The target is the quinol monooxygenase YgiN.

Target sequence: MIQNTINHEAATSPGPNRGHKTEQLEVRPGCVLSGVDNTPGRKAYYINLEAKPGKGDKVEQFLRDILAGVEQEPDTGPWFSLRFSDTTFGIFEAFPDNAGRNAHNIGPGGRNFLRVVELDEMLAYPAHVYRLDIMFGKFDTMFGKKITSKEP

Starting binder sequence: DDDEIKAIVEIILAIIYILSMLKDFDDDSPARKELEKMLREAIRRLKRELREFRRNHGFRRRRRRRRR

Predicted complex (target, then binder):
Amino acid sequence: MIQNTINHEAATSPGPNRGHKTEQLEVRPGCVLSGVDNTPGRKAYYINLEAKPGKGDKVEQFLRDILAGVEQEPDTGPWFSLRFSDTTFGIFEAFPDNAGRNAHNIGPGGRNFLRVVELDEMLAYPAHVYRLDIMFGKFDTMFGKKITSKEP
Amino acid sequence: DDDEIKAIVEIILAIIYILSMLKDFDDDSPARKELEKMLREAIRRLKRELREFRRNHGFRRRRRRRRR
Repeated sequence: MIQNTINHEAATSPGPNRGHKTEQLEVRPGCVLSGVDNTPGRKAYYINLEAKPGKGDKVEQFLRDILAGVEQEPDTGPWFSLRFSDTTFGIFEAFPDNAGRNAHNIGPGGRNFLRVVELDEMLAYPAHVYRLDIMFGKFDTMFGKKITSKEP
Repeated sequence: DDDEIKAIVEIILAIIYILSMLKDFDDDSPARKELEKMLREAIRRLKRELREFRRNHGFRRRRRRRRR
């Protein structure tokens, strides 16, 4: 059994053939998707976004646009935008199952990725979307505070 | 002009993006129907933009630029 590890090559050179085997590579206008689909269980995306020089503020605004849409999506959460540098960003987002993840894709947050020309003008290369299974998680605490609602 | 062309290109690319997602949804699901609605709306928008583009550039015999 070959153990797959998280590959940071996507953050620096997210093209389809990055010299490391990637299962199920799919190309869409403005992005590349990898990872397994159709498995049961809790799902996530990690998304790598690399801005062109001087375009970091545009990517930040794009992330704010997604957040505004995600606030209306009952099955998307948690959702985090992540800063690696002035020009390198990420998104982590979680869903209860495949249906929730697919609903996000057509929802008010996820449909921002249909802005393909704008993304081409701000990104150094197509965004890389990793389709992920969530194996284990801690759900009773958020930012150091206990979640007091009933747990599933 | 350049803004018109960008708008048309973006709609075409959005349609291609939507088409690539169809396989992710079961044929009978409400989410599949919503995606198909998005596709129809994008195609309708594309037709409108193409008609307007042709109108703006199909009047060259009159040599008047009335949509400036």

None of these binders has been made or assayed, and every structure and binding effect is a prediction.

## Design 1

Problem: What does Tyr17→Glu + Phe25→Asp do, in the binder's first helix and the loop after it?

Solution: Predicted affinity is far lower, and no reliable complex emerges. Tyr17 normally rests against target Arg28, Pro29, Cys31, Phe113 and Leu114, and Phe25 against target Asn102 and Ile106. Acids, which are costly to bury, probably suit these largely nonpolar surfaces poorly. The starting binder remains the incumbent, the best design so far.

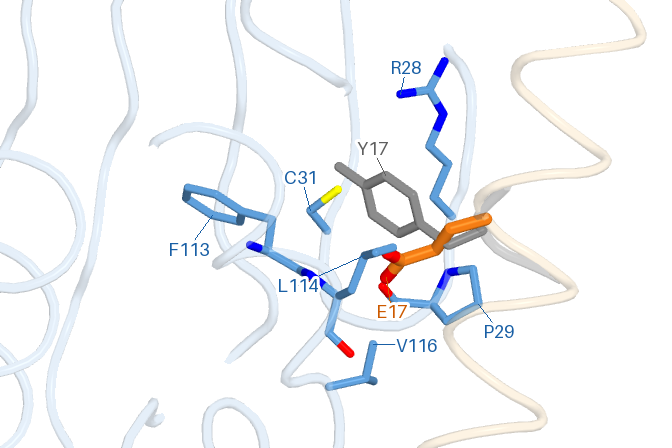
Tyr17→Glu on the earlier pose, with the old side chain gray, the new one orange, and target residues including Pro29, Phe113 and Leu114 blue. The close-ups each come from a single predicted structure, whose polar contacts are dashed; the text counts only contacts that most of the models share.

## Design 2

Problem: How does the first helix take Glu10→Asn + Tyr17→Ile + Met21→Glu?

Solution: A much weaker binder is expected, with no dependable placement. Binder Glu10 hydrogen-bonds to the backbone of target Val116 and Val117, which the shorter Asn may not reach. Ile lacks Tyr17's broad ring, and Glu21 puts a charge where Met grazes target Arg28, Asn105 and Ile106. Any of these could hurt.

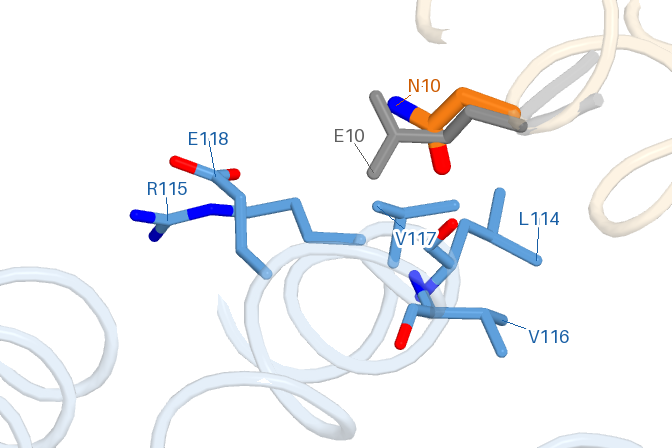
Glu10→Asn on the earlier pose, beside target Arg115, Val116 and Val117.

## Design 3

Problem: What follows from Glu10→Met + Asp24→Lys, replacing two first-helix acids?

Solution: Predicted affinity is much lower, and the binding mode is uncertain. Met cannot reproduce Glu10's hydrogen bonds. Binder Asp24 forms a salt bridge with target Arg28, so Lys plausibly turns attraction into repulsion.

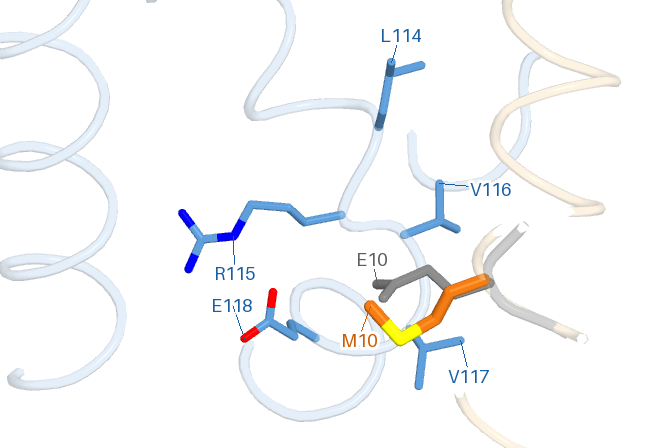
Glu10→Met on the earlier pose, near target Val116 and Val117.

## Design 4

Problem: How do the same positions respond to Glu10→Asn + Asp24→Leu?

Solution: The design is expected to be a far weaker binder and finds no convincing fit. Leu cannot pair with target Arg28, and Asn again shortens position 10. Removing the acids from near target Asp37 and Glu118 should ease repulsion, but apparently that does not compensate.

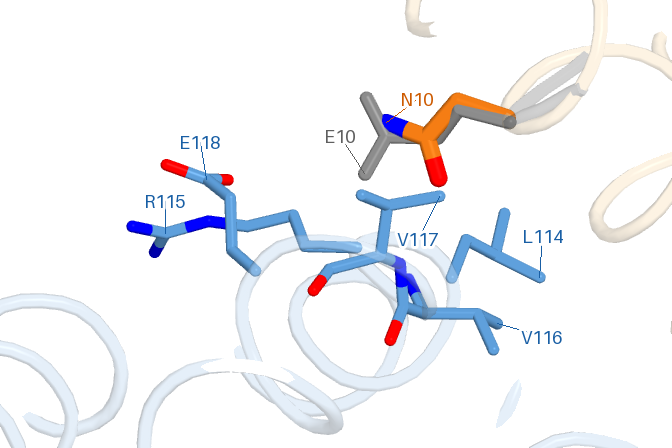
Glu10→Asn on the earlier pose, along target Leu114 through Glu118.

## Design 5

Problem: What happens midway along the first helix with Leu13→Val + Tyr17→Asn?

Solution: Predicted affinity ends up far lower, without a trustworthy pose. Binder Leu13 touches target Val116 and shares target Pro29 with Tyr17. Shrinking both side chains probably leaves this hydrophobic patch poorly covered.

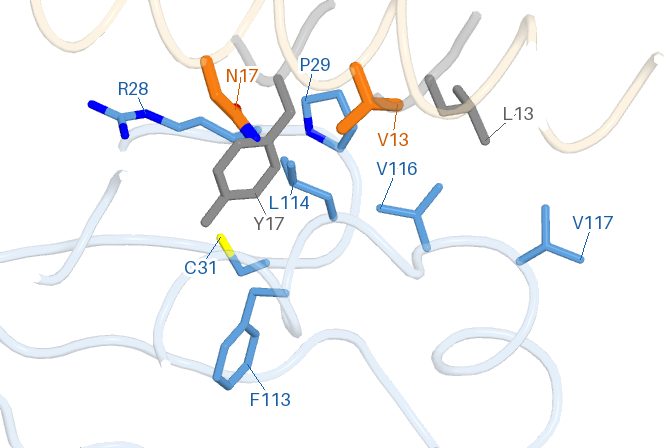
Leu13→Val + Tyr17→Asn, with target Pro29, Phe113 and Val116.

## Design 6

Problem: Does Met21→Tyr + Lys23→His, late in the first helix, help or hurt?

Solution: Expect a much weaker binder, whose position is unresolved. Mostly neutral His is a poor substitute in Lys23's salt bridge with target Glu26. A rigid Tyr may also fit badly where flexible Met21 only brushes the target.

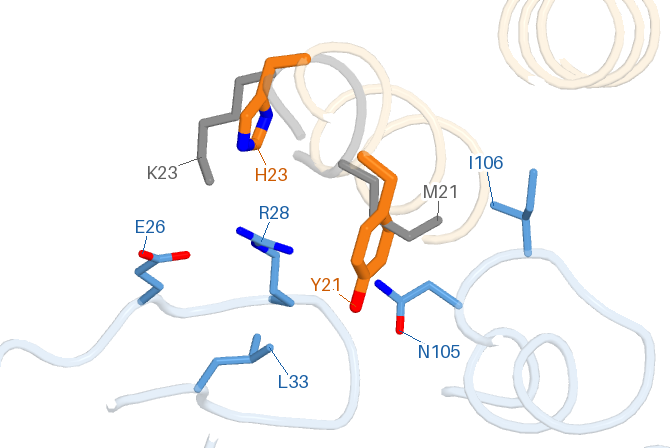
Met21→Tyr + Lys23→His, with target Glu26, Arg28 and Asn105.

## Design 7

Problem: What comes of enlarging three first-helix residues with Lys6→Arg + Ala14→Trp + Ser20→Gln?

Solution: Predicted affinity is far lower, and no clear arrangement appears. Arg could preserve Lys6's salt bridge with target Glu121. However, Ala14 sits against target Leu114 and Ser20 hydrogen-bonds to target Arg28, so crowding at these small residues is a reasonable suspicion.

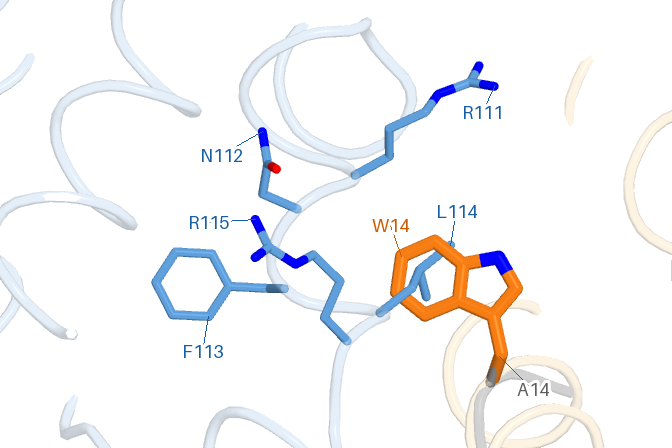
Ala14→Trp on the earlier pose, beside target Phe113, Leu114 and Arg115.

## Design 8

Problem: How does Met21→Gly + Glu34→Asp, one swap in each helix, fare?

Solution: It is expected to be a far weaker binder and cannot be placed reliably. Gly removes a side chain and tends to destabilize helices, while Asp may fall short of Glu34's contact with target Ile106.

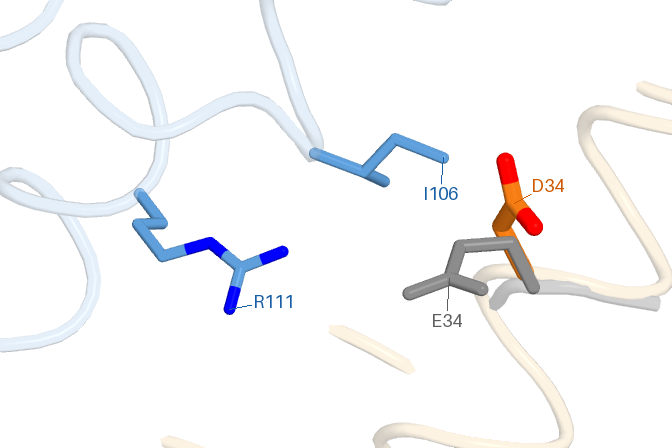
Glu34→Asp on the earlier pose, near target Ile106 and Arg111.

## Design 9

Problem: What about Leu13→Phe + Leu35→Pro, again one in each helix?

Solution: Much lower affinity is predicted, with the complex ill defined. Leu35 touches target Ile106, and Pro, lacking a backbone NH, probably disrupts the second helix there. Whether Phe13 fits against target Pro29 and Val116 cannot be judged separately.

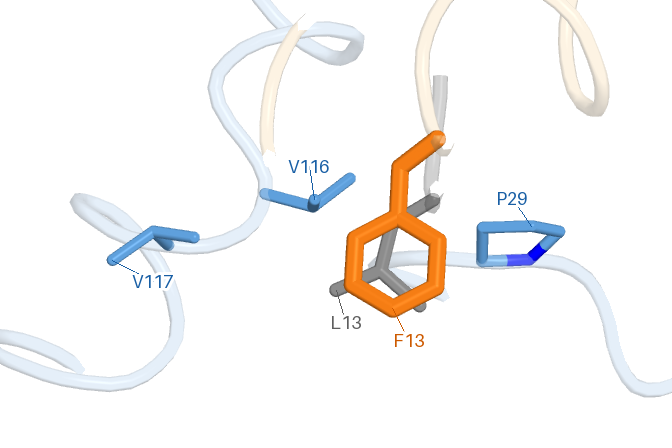
Leu13→Phe, with target Pro29, Val116 and Val117.

## Design 10

Problem: Where does Val9→Leu + Glu10→Asn + Phe25→His leave the binder?

Solution: Its predicted affinity is far lower, and its pose is doubtful. Leu preserves the nonpolar character of Val9, which meets target Val117. Likelier costs are Asn's shorter reach toward the target backbone and a more polar ring facing target Ile106.

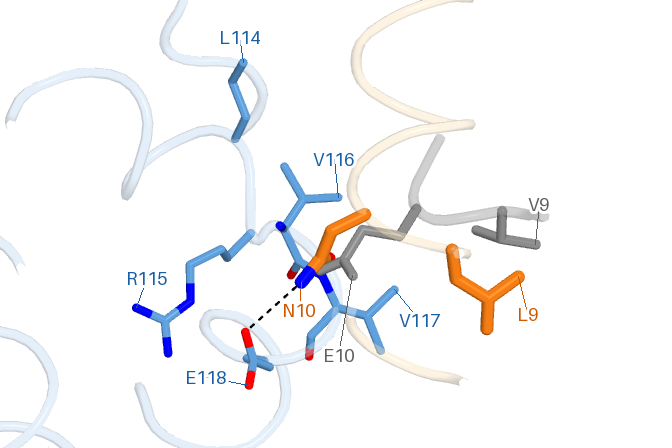
Val9→Leu + Glu10→Asn, with target Arg115, Val116 and Val117.

## Design 11

Problem: What does Val9→Leu + Ala31→Phe do, adding bulk to both helices?

Solution: Predicted affinity is higher, making this the incumbent. Ala31 hardly reaches target Ile106, whereas Phe31 spreads across Ala99, Asn102, Ala103 and Ile106 on a target helix. Leu9 keeps the contact with target Val117. The added aromatic packing seems the likelier cause, though the swaps arrive together and both carry forward.

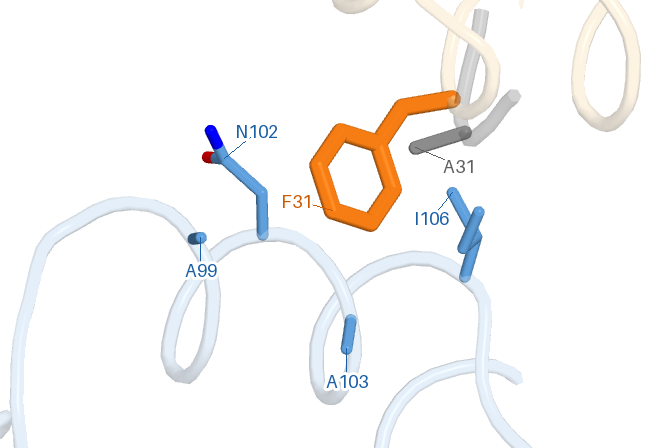
Ala31→Phe, with target Ala99, Asn102, Ala103 and Ile106.

## Design 12

Problem: How does Tyr17→Phe + Asp24→Tyr compare with this incumbent?

Solution: A far weaker binder is expected, lacking a credible pose. Phe17 keeps the ring but drops the hydroxyl, and Tyr24 gives up the charge that pairs with target Arg28. Losing that bridge would fit Designs 3 and 4, but the hydroxyl may matter too.

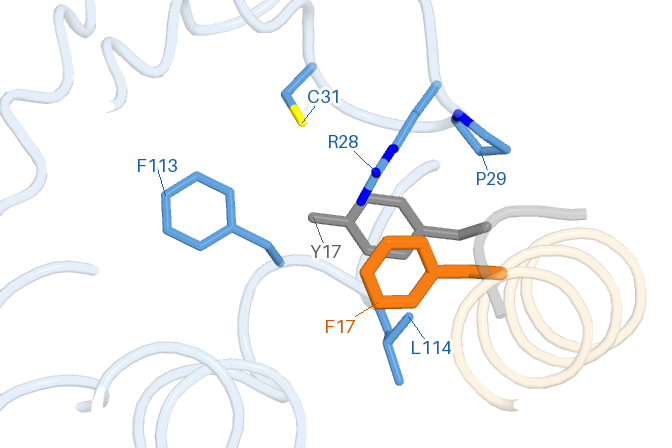
Tyr17→Phe, with target Arg28, Pro29 and Phe113.

## Design 13

Problem: What is the effect of Glu10→Tyr + Ile16→Tyr + Glu34→Met?

Solution: Predicted affinity is much lower, and the geometry is unsettled. In the incumbent, Glu10 hydrogen-bonds to the backbone of target Val116, Ile16 meets target Pro29, and Glu34 forms a salt bridge with target Arg111. Bulky rings may disturb the first two contacts, and Met cannot supply the third.

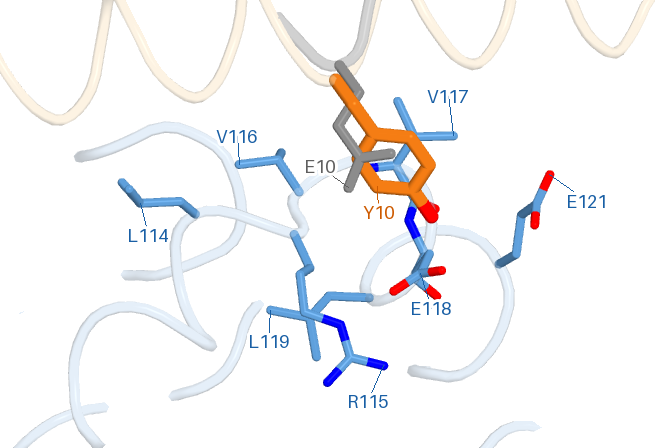
Glu10→Tyr on the earlier pose, near target Val116, Val117 and Glu118.

## Design 14

Problem: What is the effect of Glu10→Gln + Leu22→Met + Arg32→Tyr?

Solution: This is expected to be a stronger binder, and all three swaps enter the incumbent. Gln10 hydrogen-bonds to the target backbone at Leu114 and Val117 as well as Val116. Its amide matches Glu in length, can both donate and accept hydrogen bonds, and carries no charge to repel target Glu118. That reach may explain the contrast with Asn. Binder positions 22 and 32 make no lasting target contact before or after, though indirect contributions remain possible.

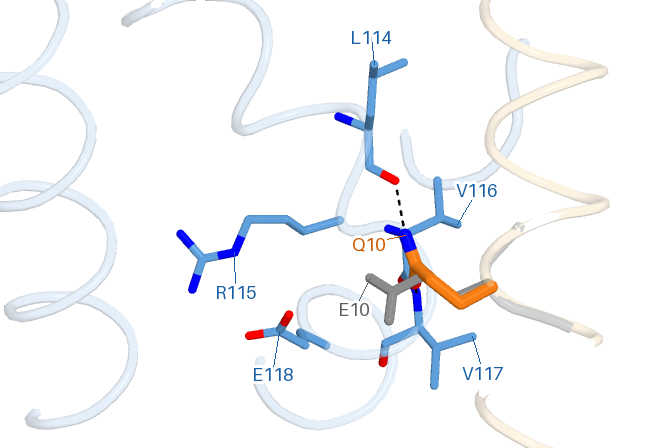
Glu10→Gln, with target Leu114 through Glu118.

## Design 15

Problem: How does the first helix respond to Ile16→Trp + Met21→Trp?

Solution: Far lower affinity is predicted. Trp21 gains packing against target Arg28, Leu33 and Asn105, but Trp16 only skims target Pro29. Binder Leu13 also loses that proline, and Tyr17 loses target Arg28 and Cys31. The large rings seem to displace their neighbors from the surface.

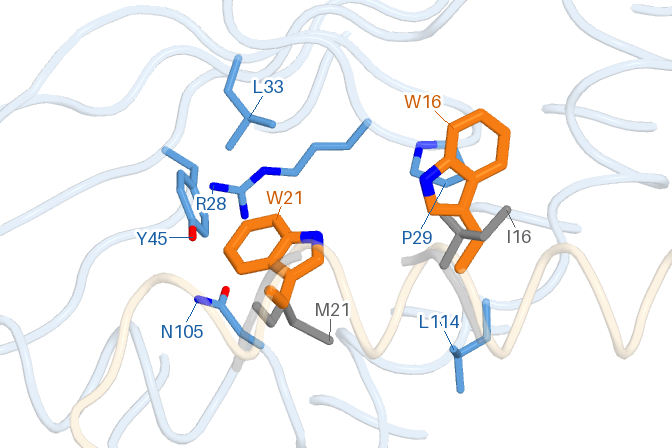
Ile16→Trp + Met21→Trp, with target Arg28, Pro29, Leu33 and Asn105.

## Design 16

Problem: What happens when Leu35→Ala + Glu49→Ala trims the second helix?

Solution: Predicted affinity is higher, and the incumbent takes both swaps. Ala35 surrenders most of Leu's contact with target Ile106, and position 49 has no persistent target contact either way. Meanwhile, binder Met21 settles against target Asn105 and Ile106, and Ser20 gains a hydrogen bond to target Glu26, although Tyr17 loses target Cys31. Small, helix-favoring Ala may let the binder seat better.

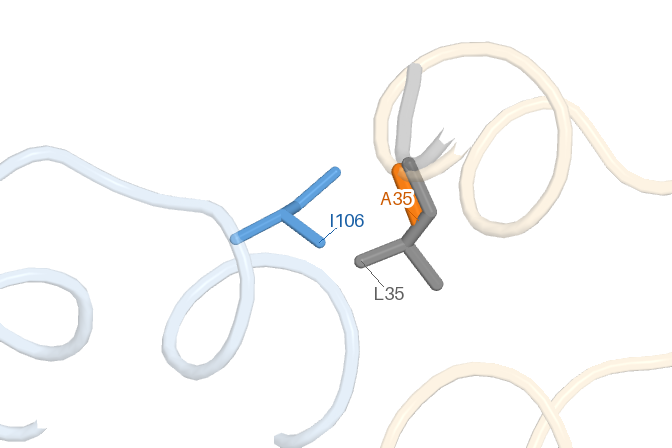
Leu35→Ala, with target Ile106.

## Design 17

Problem: Which way does Phe25→His + Ala35→Leu + Asn56→His move the prediction?

Solution: It points to a much weaker binder. His25 loses target Ile106 and scarcely meets target Asn102, while the restored Leu35 only grazes that isoleucine. Position 56 stays outside the interface. Binder Gln10 trades its hydrogen bond with target Leu114 for bonding to Glu118, Ser20 loses target Glu26, and Met21 loses target Asn105. Lost Phe25 packing is a plausible cause, consistent with Designs 1 and 10.

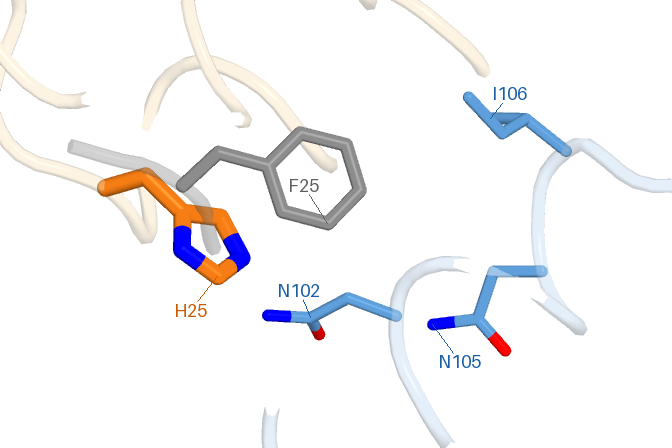
Phe25→His, with target Asn102, Asn105 and Ile106.

## Design 18

Problem: Does Leu13→Phe + Phe31→Tyr raise or lower predicted affinity?

Solution: Predicted affinity is lower. Phe13 still meets target Pro29 and Val116, and Tyr31 keeps its packing while adding a hydrogen bond to the backbone of target Ala99. Binder Leu9 does lose target Val117, but the contacts offer no clear explanation.

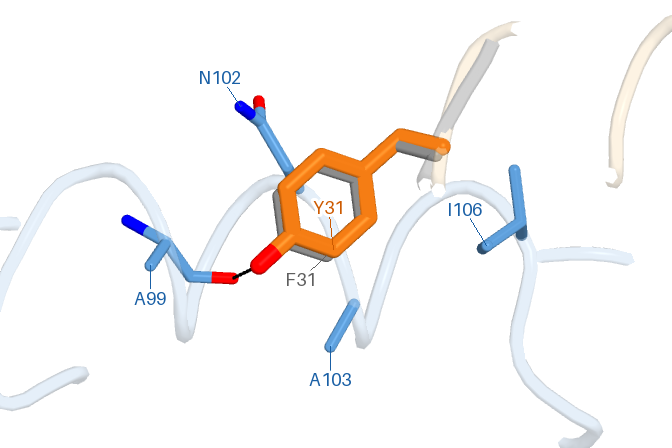
Phe31→Tyr, with target Ala99, Asn102, Ala103 and Ile106.

## Design 19

Problem: What does Phe25→Tyr + Phe31→Ile + Met38→Gln do to the loop and second helix?

Solution: A far weaker binder is expected, in a different pose. Tyr25 keeps target Ile106 but loses Asn102. Ile31 also keeps that isoleucine but shifts toward target Arg111 and Leu114. Gln38 meets target Leu114 and Arg115, where Met38 meets target Ile106 and Arg111. The incumbent's nonpolar trio probably helps fix the binder's orientation.

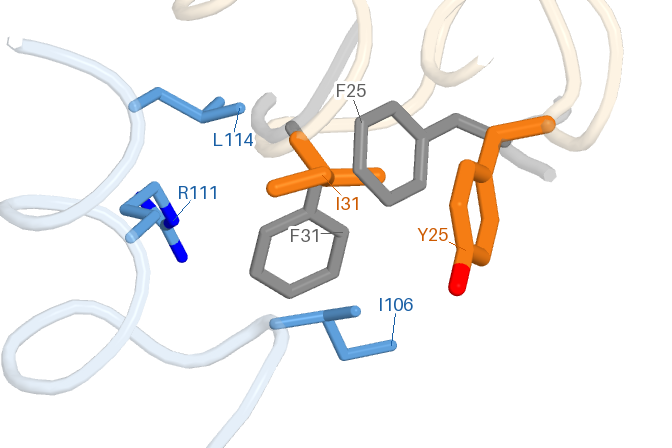
Phe25→Tyr + Phe31→Ile, with the old binder laid onto the new pose beside target Ile106, Arg111 and Leu114.

## What YgiN wants from a binder

Design 16 is the overall best, with far higher predicted affinity than the start. It carries Val9→Leu + Glu10→Gln + Leu22→Met + Ala31→Phe + Arg32→Tyr + Leu35→Ala + Glu49→Ala.

Final sequence: DDDEIKAILQIILAIIYILSMMKDFDDDSPFYKEAEKMLREAIRRLKRALREFRRNHGFRRRRRRRRR

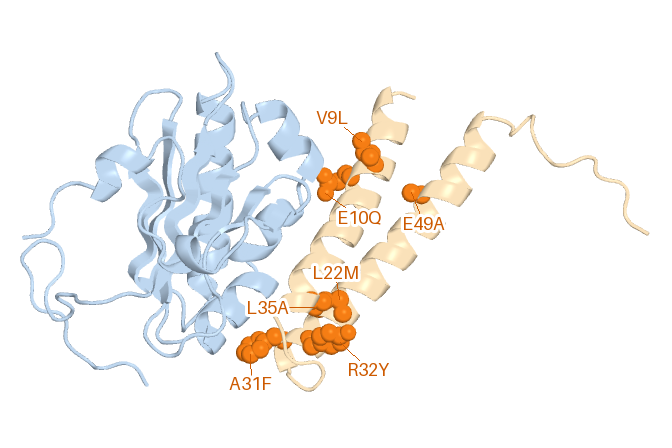
The final complex, with the target pale blue, the binder pale orange, and side chains that differ from the start as orange spheres.

Every design combines swaps, so preferences at single positions are inferences. On the binder's first helix, the predictions favor Gln10 for hydrogen bonding to the target backbone at Leu114, Val116 and Val117. They also favor aliphatic residues at 9, 13, 16 and 18, together with Tyr17, to cover target Pro29, Phe113, Leu114, Val116 and Val117.

Around target Ile106, they favor the binder's nonpolar Met21, Phe25, Phe31 and Met38, with a small Ala35 alongside. Polar contacts complete the modelled interface: Lys6 with target Glu121, Ser20 with target Glu26 and Arg28, Asp24 with target Arg28 and Arg131, and Glu34 with target Arg111.

The predictions disfavor designs that put Asn, Met or Tyr at binder position 10, or that replace Tyr17, Asp24 or Phe25. They likewise count against large rings at 14, 16 or 21, and against helix-breaking Gly at 21 or Pro at 35.